The target is a saccharopine dehydrogenase NADP-binding domain-containing protein from Actinomycetes, or possibly one domain of it.

Target sequence: MTGRIVVLGATGYTGGLVLKALLRRGVRPTVAGRNPGALAALATRSGGLDHLVVDAATPDDLKRHLGRGDVLITTVGPFERFGFPVSQAAADAGAHYIDSSGEVGFVRTLHARHHRRARETGAVMLPAFGYDYVPGILAAALAVRTARA

Starting minibinder: SAIARLLALSLRAFEVSDGSPSEEEIERKKDSLRRLAEKKGVSEEEFERAIEEVRNSDLSREEVKEAFEEFLEEN

The predicted pose of the binder on its target:
Amino acid sequence: MTGRIVVLGATGYTGGLVLKALLRRGVRPTVAGRNPGALAALATRSGGLDHLVVDAATPDDLKRHLGRGDVLITTVGPFERFGFPVSQAAADAGAHYIDSSGEVGFVRTLHARHHRRARETGAVMLPAFGYDYVPGILAAALAVRTARA
Amino acid sequence: SAIARLLALSLRAFEVSDGSPSEEEIERKKDSLRRLAEKKGVSEEEFERAIEEVRNSDLSREEVKEAFEEFLEEN
């Protein structure tokens, strides 16, 4: 099954930059976030993308919508508050996880919490690209989704 | 390989991040990248060589961003 790219926080500043860069490269992600009206409008003006309404603090629906091999990119901070429920959902689903955090304490705790589960499900967890490394976030997302020689 | 270079740039991005990561934190990130390298068929030797090459370039934050953009154009 070909994995999707899901951008959580797509209506925010960093998420918007990620979305634009993906669209420029011909990639059509699913956009996810809290605000149903803003997401629907964003999805429509971006050429009819799928969208998913989810709260990063309580992402039970996100887990149900993620599949093995999907790539979750999240830009929703503060990561110490919102990152762990989202990263847990990805690890449980076998979806790959990429974030834009600059919080090294979060990175340490994320590894400790999810290392075993991610190994069990095949999820790759790549936190801490930082807000200003959008090209790196894109490169990582494409590499983990598609095997490349 | 392209994947080895991507992983090396990813480690450098973390090294120069605003969080000023410790040597232990850098080593943990490297271990995560090593596991991805293994899954993508990158040998340990190739992985280590790519990291050393990028470290020897002593890239600034802006130069890491430019290197990622160049990577995307080529791949």

All structures and binding outcomes here are computed predictions, not measurements.

For binding to the target, is the binder variant p.Phe14Leu/p.Val64Ile an upgrade or a downgrade? A predicted downgrade. Helix 1 loses an aromatic ring, and helix 4 gains a slightly larger aliphatic side chain. Neither design can be placed reliably on the target, so contacts cannot explain the difference. The starting design remains the template, the best design so far, on which each round builds.

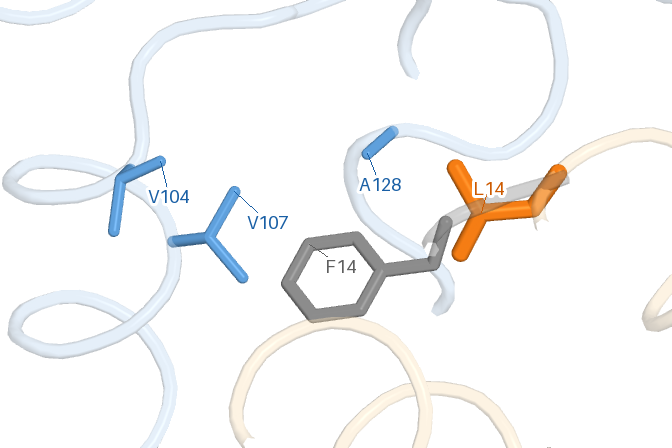
Binder substitution p.Phe14Leu, with the old side chain gray, the new one orange, and target Val104, Val107 and Ala128 blue. Each close-up shows one of several predicted models, with close polar atoms joined by dashes; the text follows the consensus of the predictions, so the two can differ.

Would p.Phe14Tyr/p.Arg61Leu/p.Phe68Leu likely compromise the binder's hold on the target? Yes, the predicted hold loosens. Helix 1 gains a hydroxyl, while helix 4 gives up a positive charge and a ring. There is still no dependable binding geometry, and none of the three substitutions can be singled out.

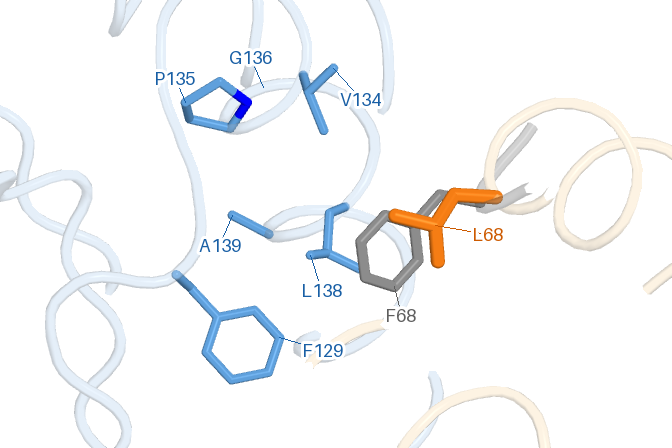
Binder substitution p.Phe68Leu, with target Phe129, Pro135, Gly136 and Ala139.

Does p.Arg28Asp/p.Asp31Tyr strengthen or weaken the complex with the target? It weakens the modelled complex. The pair reverses one charge on helix 2 and replaces another with a ring, but the binder's placement stays too uncertain to suggest a reason. The template is unchanged.

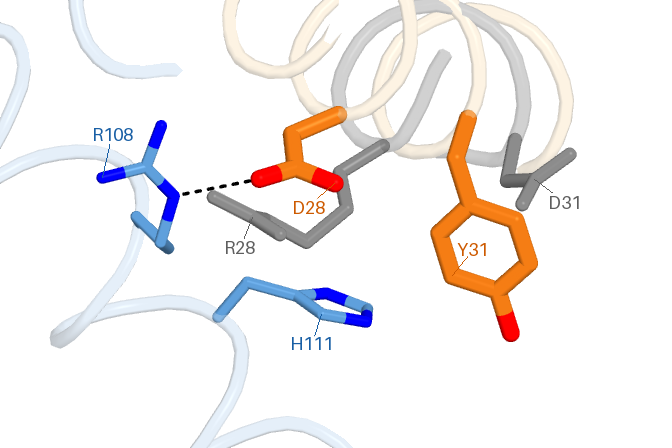
Binder substitutions p.Arg28Asp/p.Asp31Tyr, with target Arg108 and His111.

Is p.Lys29Tyr/p.Ser32Asn an upgrade or a downgrade for binding? A predicted upgrade, and the binder now takes up a well-defined position. On helix 2, Tyr29 rests against target His111 and Pro127 and hydrogen-bonds to the Pro127 backbone, while binder Asn32 only grazes target His111, Val124 and Met125. A rigid ring with a polar tip plausibly suits this patch better than a flexible lysine, although the two substitutions are not tested apart. Both enter the template.

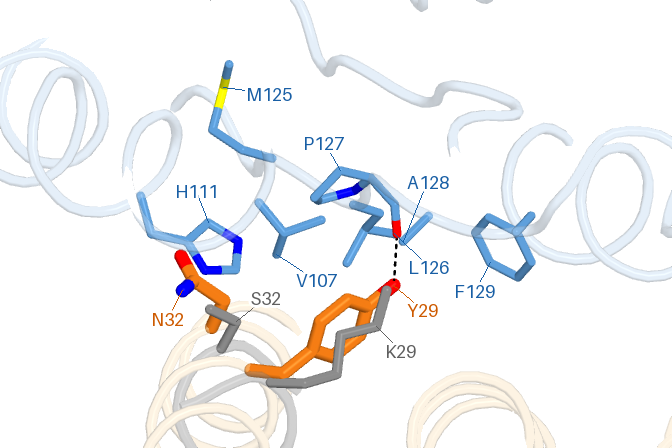
Binder substitutions p.Lys29Tyr/p.Ser32Asn, with target His111, Met125, Leu126 and Pro127.

Would p.Gly19Ser/p.Asp31Tyr/p.Lys65Asp be likely to compromise the hold? Yes, severely in the prediction, and the variant loses its defined position. In the template, loop residue Gly19 just brushes target Val104, and binder Asp31 has no stable partner. Lys65 on helix 4 hydrogen-bonds to the backbone of target Asp132 and lies against Tyr133 and Pro135. A short, negative aspartate may lose that reach and repel Asp132, though the other substitutions could contribute.

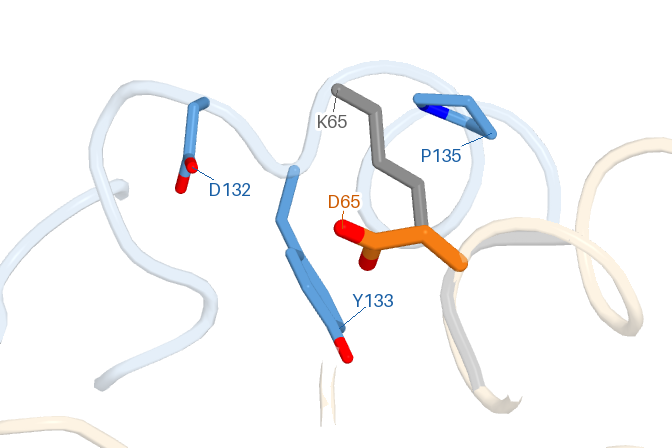
Binder substitution p.Lys65Asp, overlaid on the earlier design's pose, with target Asp132, Tyr133 and Pro135.

Does p.Glu25Asn/p.Val64Leu/p.Phe68Gln strengthen or weaken the complex? It is predicted to weaken it greatly, leaving no reliable placement. In the template, Glu25 forms a salt bridge with target Arg108, Val64 touches target Tyr133, and Phe68 covers target Phe129, Tyr133, Pro135, Gly136 and Ala139. Neutralizing the bridge and putting a polar amide on a largely nonpolar surface are both plausible costs.

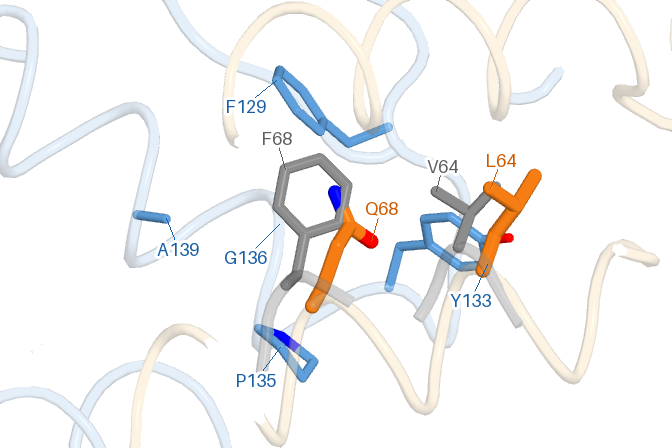
Binder substitutions p.Val64Leu/p.Phe68Gln, with target Phe129, Tyr133, Pro135, Gly136 and Ala139.

For binding, is p.Leu6Phe/p.Gly19Ser an upgrade or a downgrade? Neither; it is computed as a sideways move. Phe6 on helix 1 keeps leucine's contacts with target Ala139 and Ala143 and adds Ala140, while binder Ser19 sits more closely against target Val104. However, binder Lys40 loses its hydrogen bond to the backbone of target Thr146. Gains and losses may cancel, and neither substitution is kept from this round.

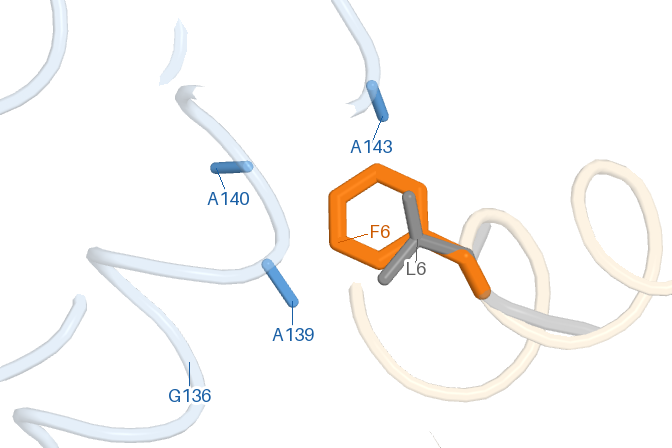
Binder substitution p.Leu6Phe, with target Gly136, Ala139, Ala140 and Ala143.

Would p.Val64Ala/p.Leu72Val likely loosen the binder's grip? Yes, a weaker grip is predicted. Both helix 4 side chains shrink. Ala64 no longer holds contact with target Tyr133, and Val72 retains only target Ala139, whereas leucine also meets Arg25, Pro135 and Leu138 and hydrogen-bonds to Arg25 through its backbone. Contacts shift elsewhere, including a new salt bridge from binder Asp31 to target Arg119, but apparently do not compensate.

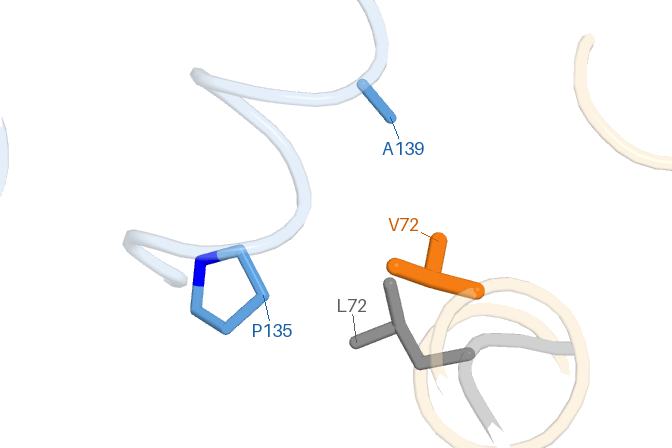
Binder substitution p.Leu72Val, with the old binder overlaid on the new pose beside target Pro135 and Ala139.

Does p.Leu6Phe/p.Glu24Asp/p.Glu25Asp strengthen or weaken the complex? It strengthens the modelled complex, and all three substitutions join the template. Phe6 again spans target Ala139, Ala140 and Ala143. On helix 2, Asp25 keeps the salt bridge to target Arg108, and position 24 has no lasting contact before or after. Since Phe6 brings no net gain alongside Ser19, its companions seem to matter, but the contacts do not show how.

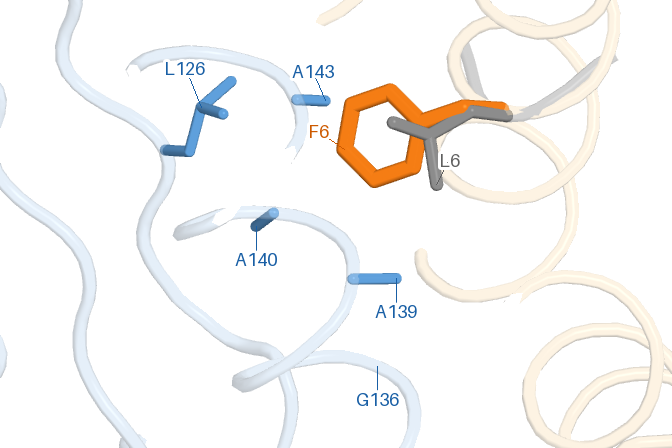
Binder substitution p.Leu6Phe, with target Leu126, Ala139, Ala140 and Ala143.

Is the p.Leu33Arg/p.Arg35Leu variant an upgrade or a downgrade? A large predicted downgrade, with no trustworthy binding geometry. On the template's helix 2, Arg35 hydrogen-bonds to the backbones of target Ala118 and Ala123, despite lying near the positive Arg119. A leucine side chain cannot make those bonds. Binder Leu33 lightly touches target Leu126, so arginine there may also bring a charge into nonpolar surroundings.

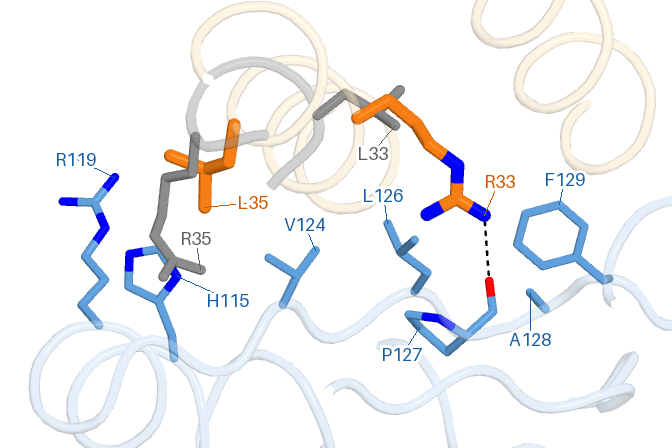
Binder substitutions p.Leu33Arg/p.Arg35Leu, with target His115, Arg119, Val124 and Leu126.

Would p.Arg28Lys/p.Lys65Leu/p.Leu72Gln likely compromise the hold? Yes, the computed loss is large. Lys28 still meets target His111, and Leu65 lies against target Tyr133 and Pro135 but lacks the backbone hydrogen bond that Lys65 makes to Tyr133. Gln72 gives up leucine's packing against target Arg25 and Ala139. A polar group may be unwelcome there, although these modest contact changes only partly explain the drop.

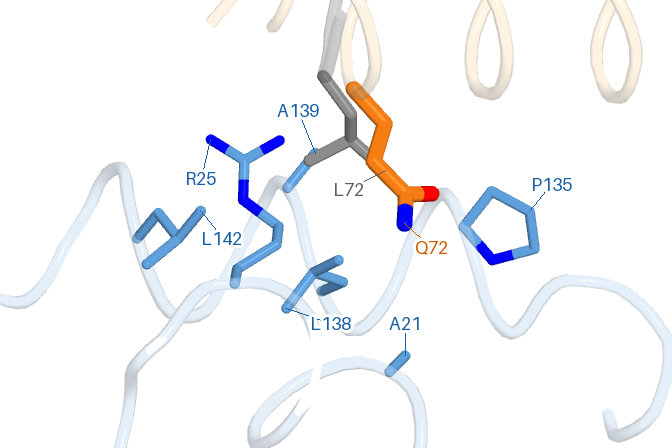
Binder substitution p.Leu72Gln, with target Arg25, Pro135, Leu138 and Ala139.

Does p.Arg35Tyr/p.Lys40Tyr/p.Leu72Glu make the complex stronger or weaker? Weaker, by prediction. Both tyrosines on helix 2 touch the target, but hydrogen bonds to its backbone disappear: those from Arg35 to target Ala118 and Ala123, and that from Lys40 to target Ala143. Glu72 also loses contact with target Pro135 and Ala139. Ring packing seems insufficient to offset these combined losses.

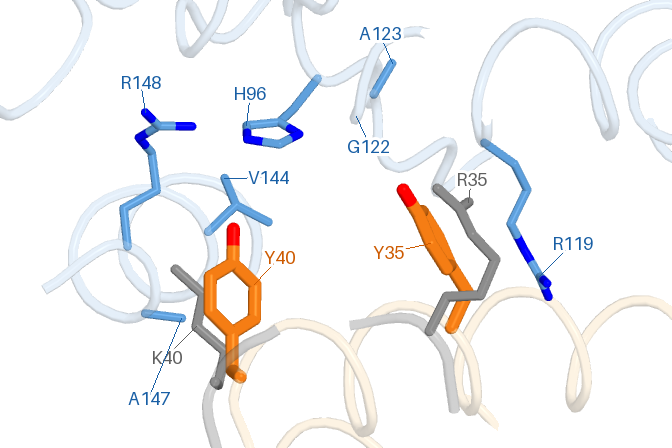
Binder substitutions p.Arg35Tyr/p.Lys40Tyr, with target Arg119, Ala123, Val144 and Ala147.

For binding to the target, is p.Asp18Arg an upgrade or a downgrade? A predicted upgrade, which becomes the template. Asp18, in a binder loop, has no regular partner, whereas arginine forms a salt bridge with target Asp132. Binder Ser10 also comes into contact with target Phe129. This lone substitution earns the credit, probably by offering a long, positive side chain to an acidic spot.

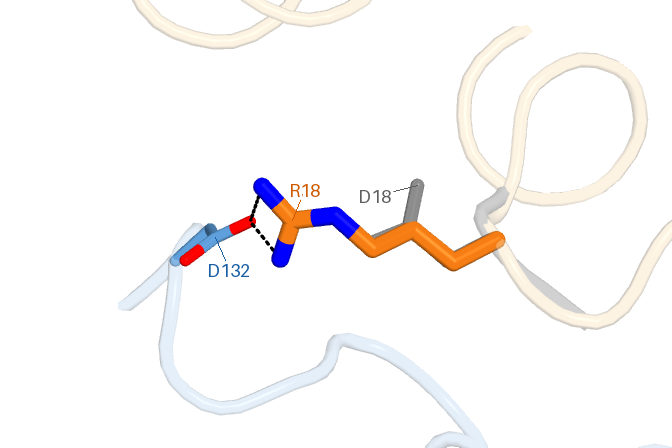
Binder substitution p.Asp18Arg, with target Asp132.

Would p.Phe6Leu likely compromise the binder's hold? Yes, the predicted hold weakens sharply. Phe6 lies across target Phe129, Ala139, Ala140 and Ala143, while leucine now keeps no consistent contact. The salt bridge from binder Arg18 to target Asp132 vanishes too. This round isolates position 6 and suggests that, in this template, a broad ring over small alanines helps seat the binder. Phe6 stays.

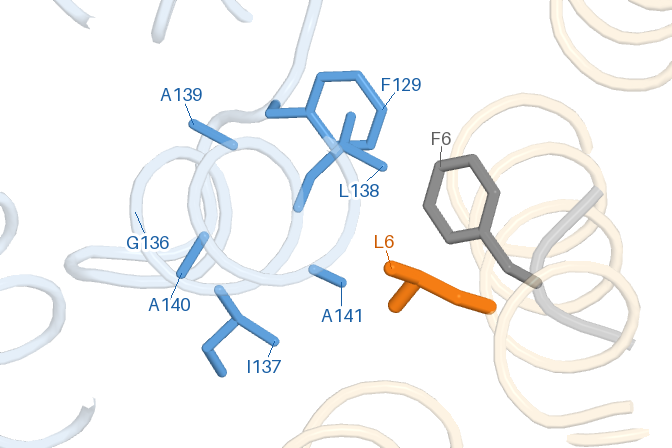
Binder substitution p.Phe6Leu, with target Phe129, Gly136, Ala139 and Ala140.

Does p.Gly19Ser/p.Asp31Tyr strengthen or weaken the complex? It weakens it in the model. Ser19 meets target Val104 more fully than glycine does. Tyr31, replacing an unengaged aspartate, touches target His111 and His115 and hydrogen-bonds to Arg119. Binder Pro21, however, loses target Val104. Replacing a flexible glycine may disturb the loop, but the contacts give no clear explanation, and added contacts evidently need not improve a design.

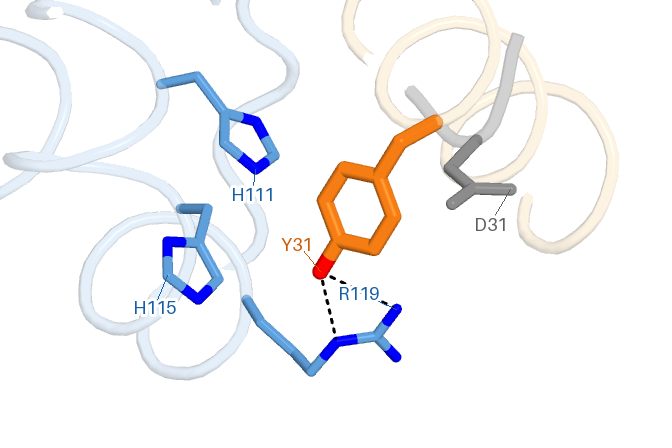
Binder substitution p.Asp31Tyr, with target His111, His115 and Arg119.

On the current template, is p.Arg28Asp/p.Asp31Tyr an upgrade or a downgrade? A predicted upgrade, and both substitutions are kept. Asp28 preserves contact with target His111 while removing a positive charge near target Arg108, and Tyr31 joins it against His111. Binder Asn32 and Leu33 also settle against target Met125 and Leu126, respectively. Relief of repulsion may contribute, though neither substitution is tested alone. The same pair sets back the starting design, so its value appears to depend on an already established interface.

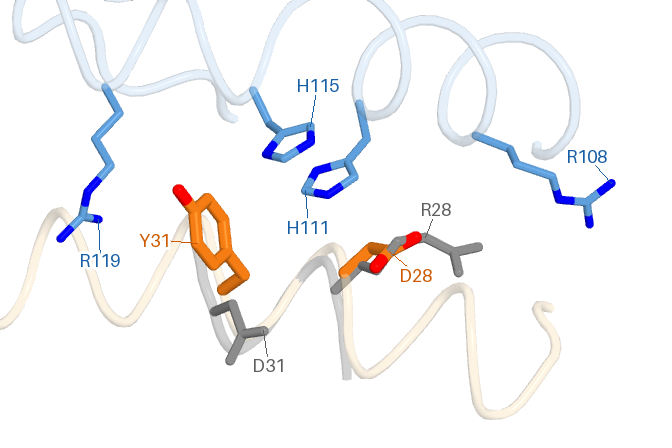
Binder substitutions p.Arg28Asp/p.Asp31Tyr, with target Arg108, His111, His115 and Arg119.

Would p.Leu33Pro/p.Arg61Lys/p.Lys65Glu likely compromise the hold? Yes, the predicted damage is heavy, and the binder has no convincing position. In the template, Leu33 rests on target Leu126, while Arg61 and Lys65 engage target Tyr133 through a backbone hydrogen bond and packing, respectively. Proline could distort helix 2, and Glu65 could be repelled by target Asp132, but their effects cannot be separated.

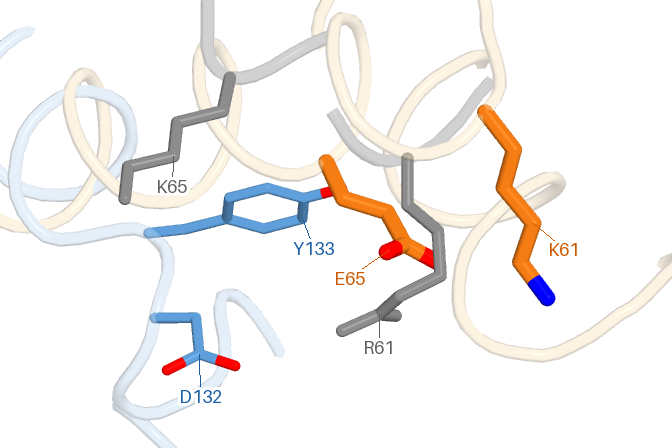
Binder substitutions p.Arg61Lys/p.Lys65Glu, overlaid on the earlier design's pose, with target Asp132 and Tyr133.

Does p.Asn32Asp/p.Leu33Phe/p.Glu69Phe strengthen or weaken the complex? It is expected to weaken it greatly. Asn32 hydrogen-bonds to the backbone of target Met125, whereas aspartate, lacking the amide donor, only skims that area. Phe33 and Phe69 merely retain their predecessors' partners, target Leu126 and Pro135, and binder Phe68 loses target Phe129. The missing bond and the added bulk may both impair the fit.

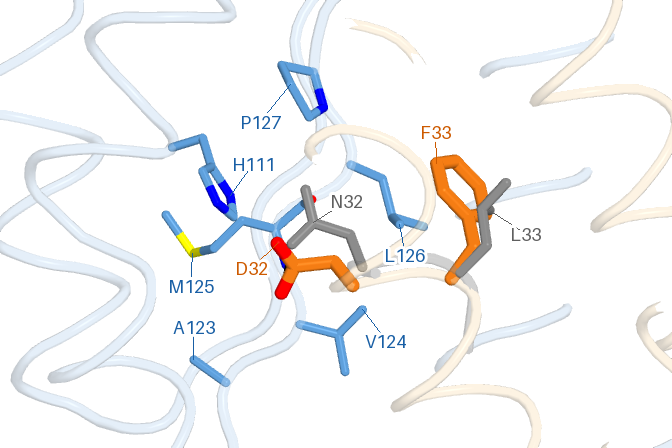
Binder substitutions p.Asn32Asp/p.Leu33Phe, with target His111, Val124, Met125 and Leu126.

The best design overall carries p.Leu6Phe/p.Asp18Arg/p.Glu24Asp/p.Glu25Asp/p.Arg28Asp/p.Lys29Tyr/p.Asp31Tyr/p.Ser32Asn. Its predicted binding is far better than that of the start, and its interface is modelled with confidence.

Its sequence is: SAIARFLALSLRAFEVSRGSPSEDDIEDYKYNLRRLAEKKGVSEEEFERAIEEVRNSDLSREEVKEAFEEFLEEN

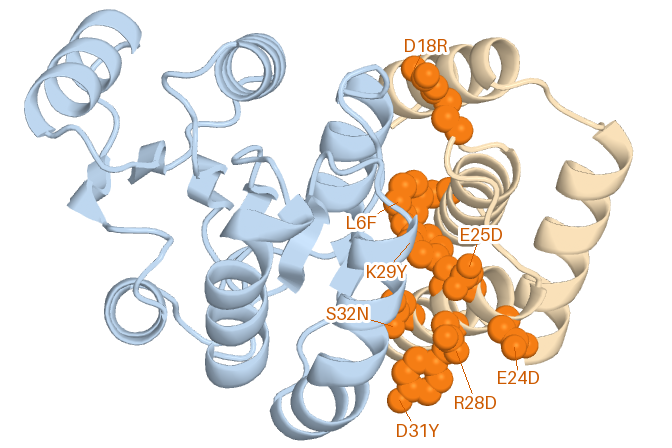
The whole final complex, with the target pale blue, the binder pale orange, and side chains that differ from the start as orange spheres.

The predictions favor a binder that covers the target's largely nonpolar surface from Phe129 to Ala143 with substantial hydrophobic side chains. Binder Phe6 has the most direct support, with Val64, Phe68 and Leu72 supported by combined substitutions. Along the target's Met125 to Pro127 strand and the residues just before it, they favor hydrogen bonds to the backbone from binder Tyr29, Asn32 and Arg35, with Leu33 packing alongside. Binder Lys40 makes a similar bond to target Ala143.

They also favor complementary charge: acidic binder residues 25 and 28 near target Arg108, and binder Arg18 near target Asp132, although that salt bridge is not among the final design's steady contacts. Binder Tyr31 against target His111 is favored only together with Asp28 on an established interface. The changes to avoid, mostly judged in combination, are smaller or polar side chains at binder positions 68 and 72, leucine in place of Phe6, acids at 32 or 65, loss of Arg35, and proline, arginine or phenylalanine at 33.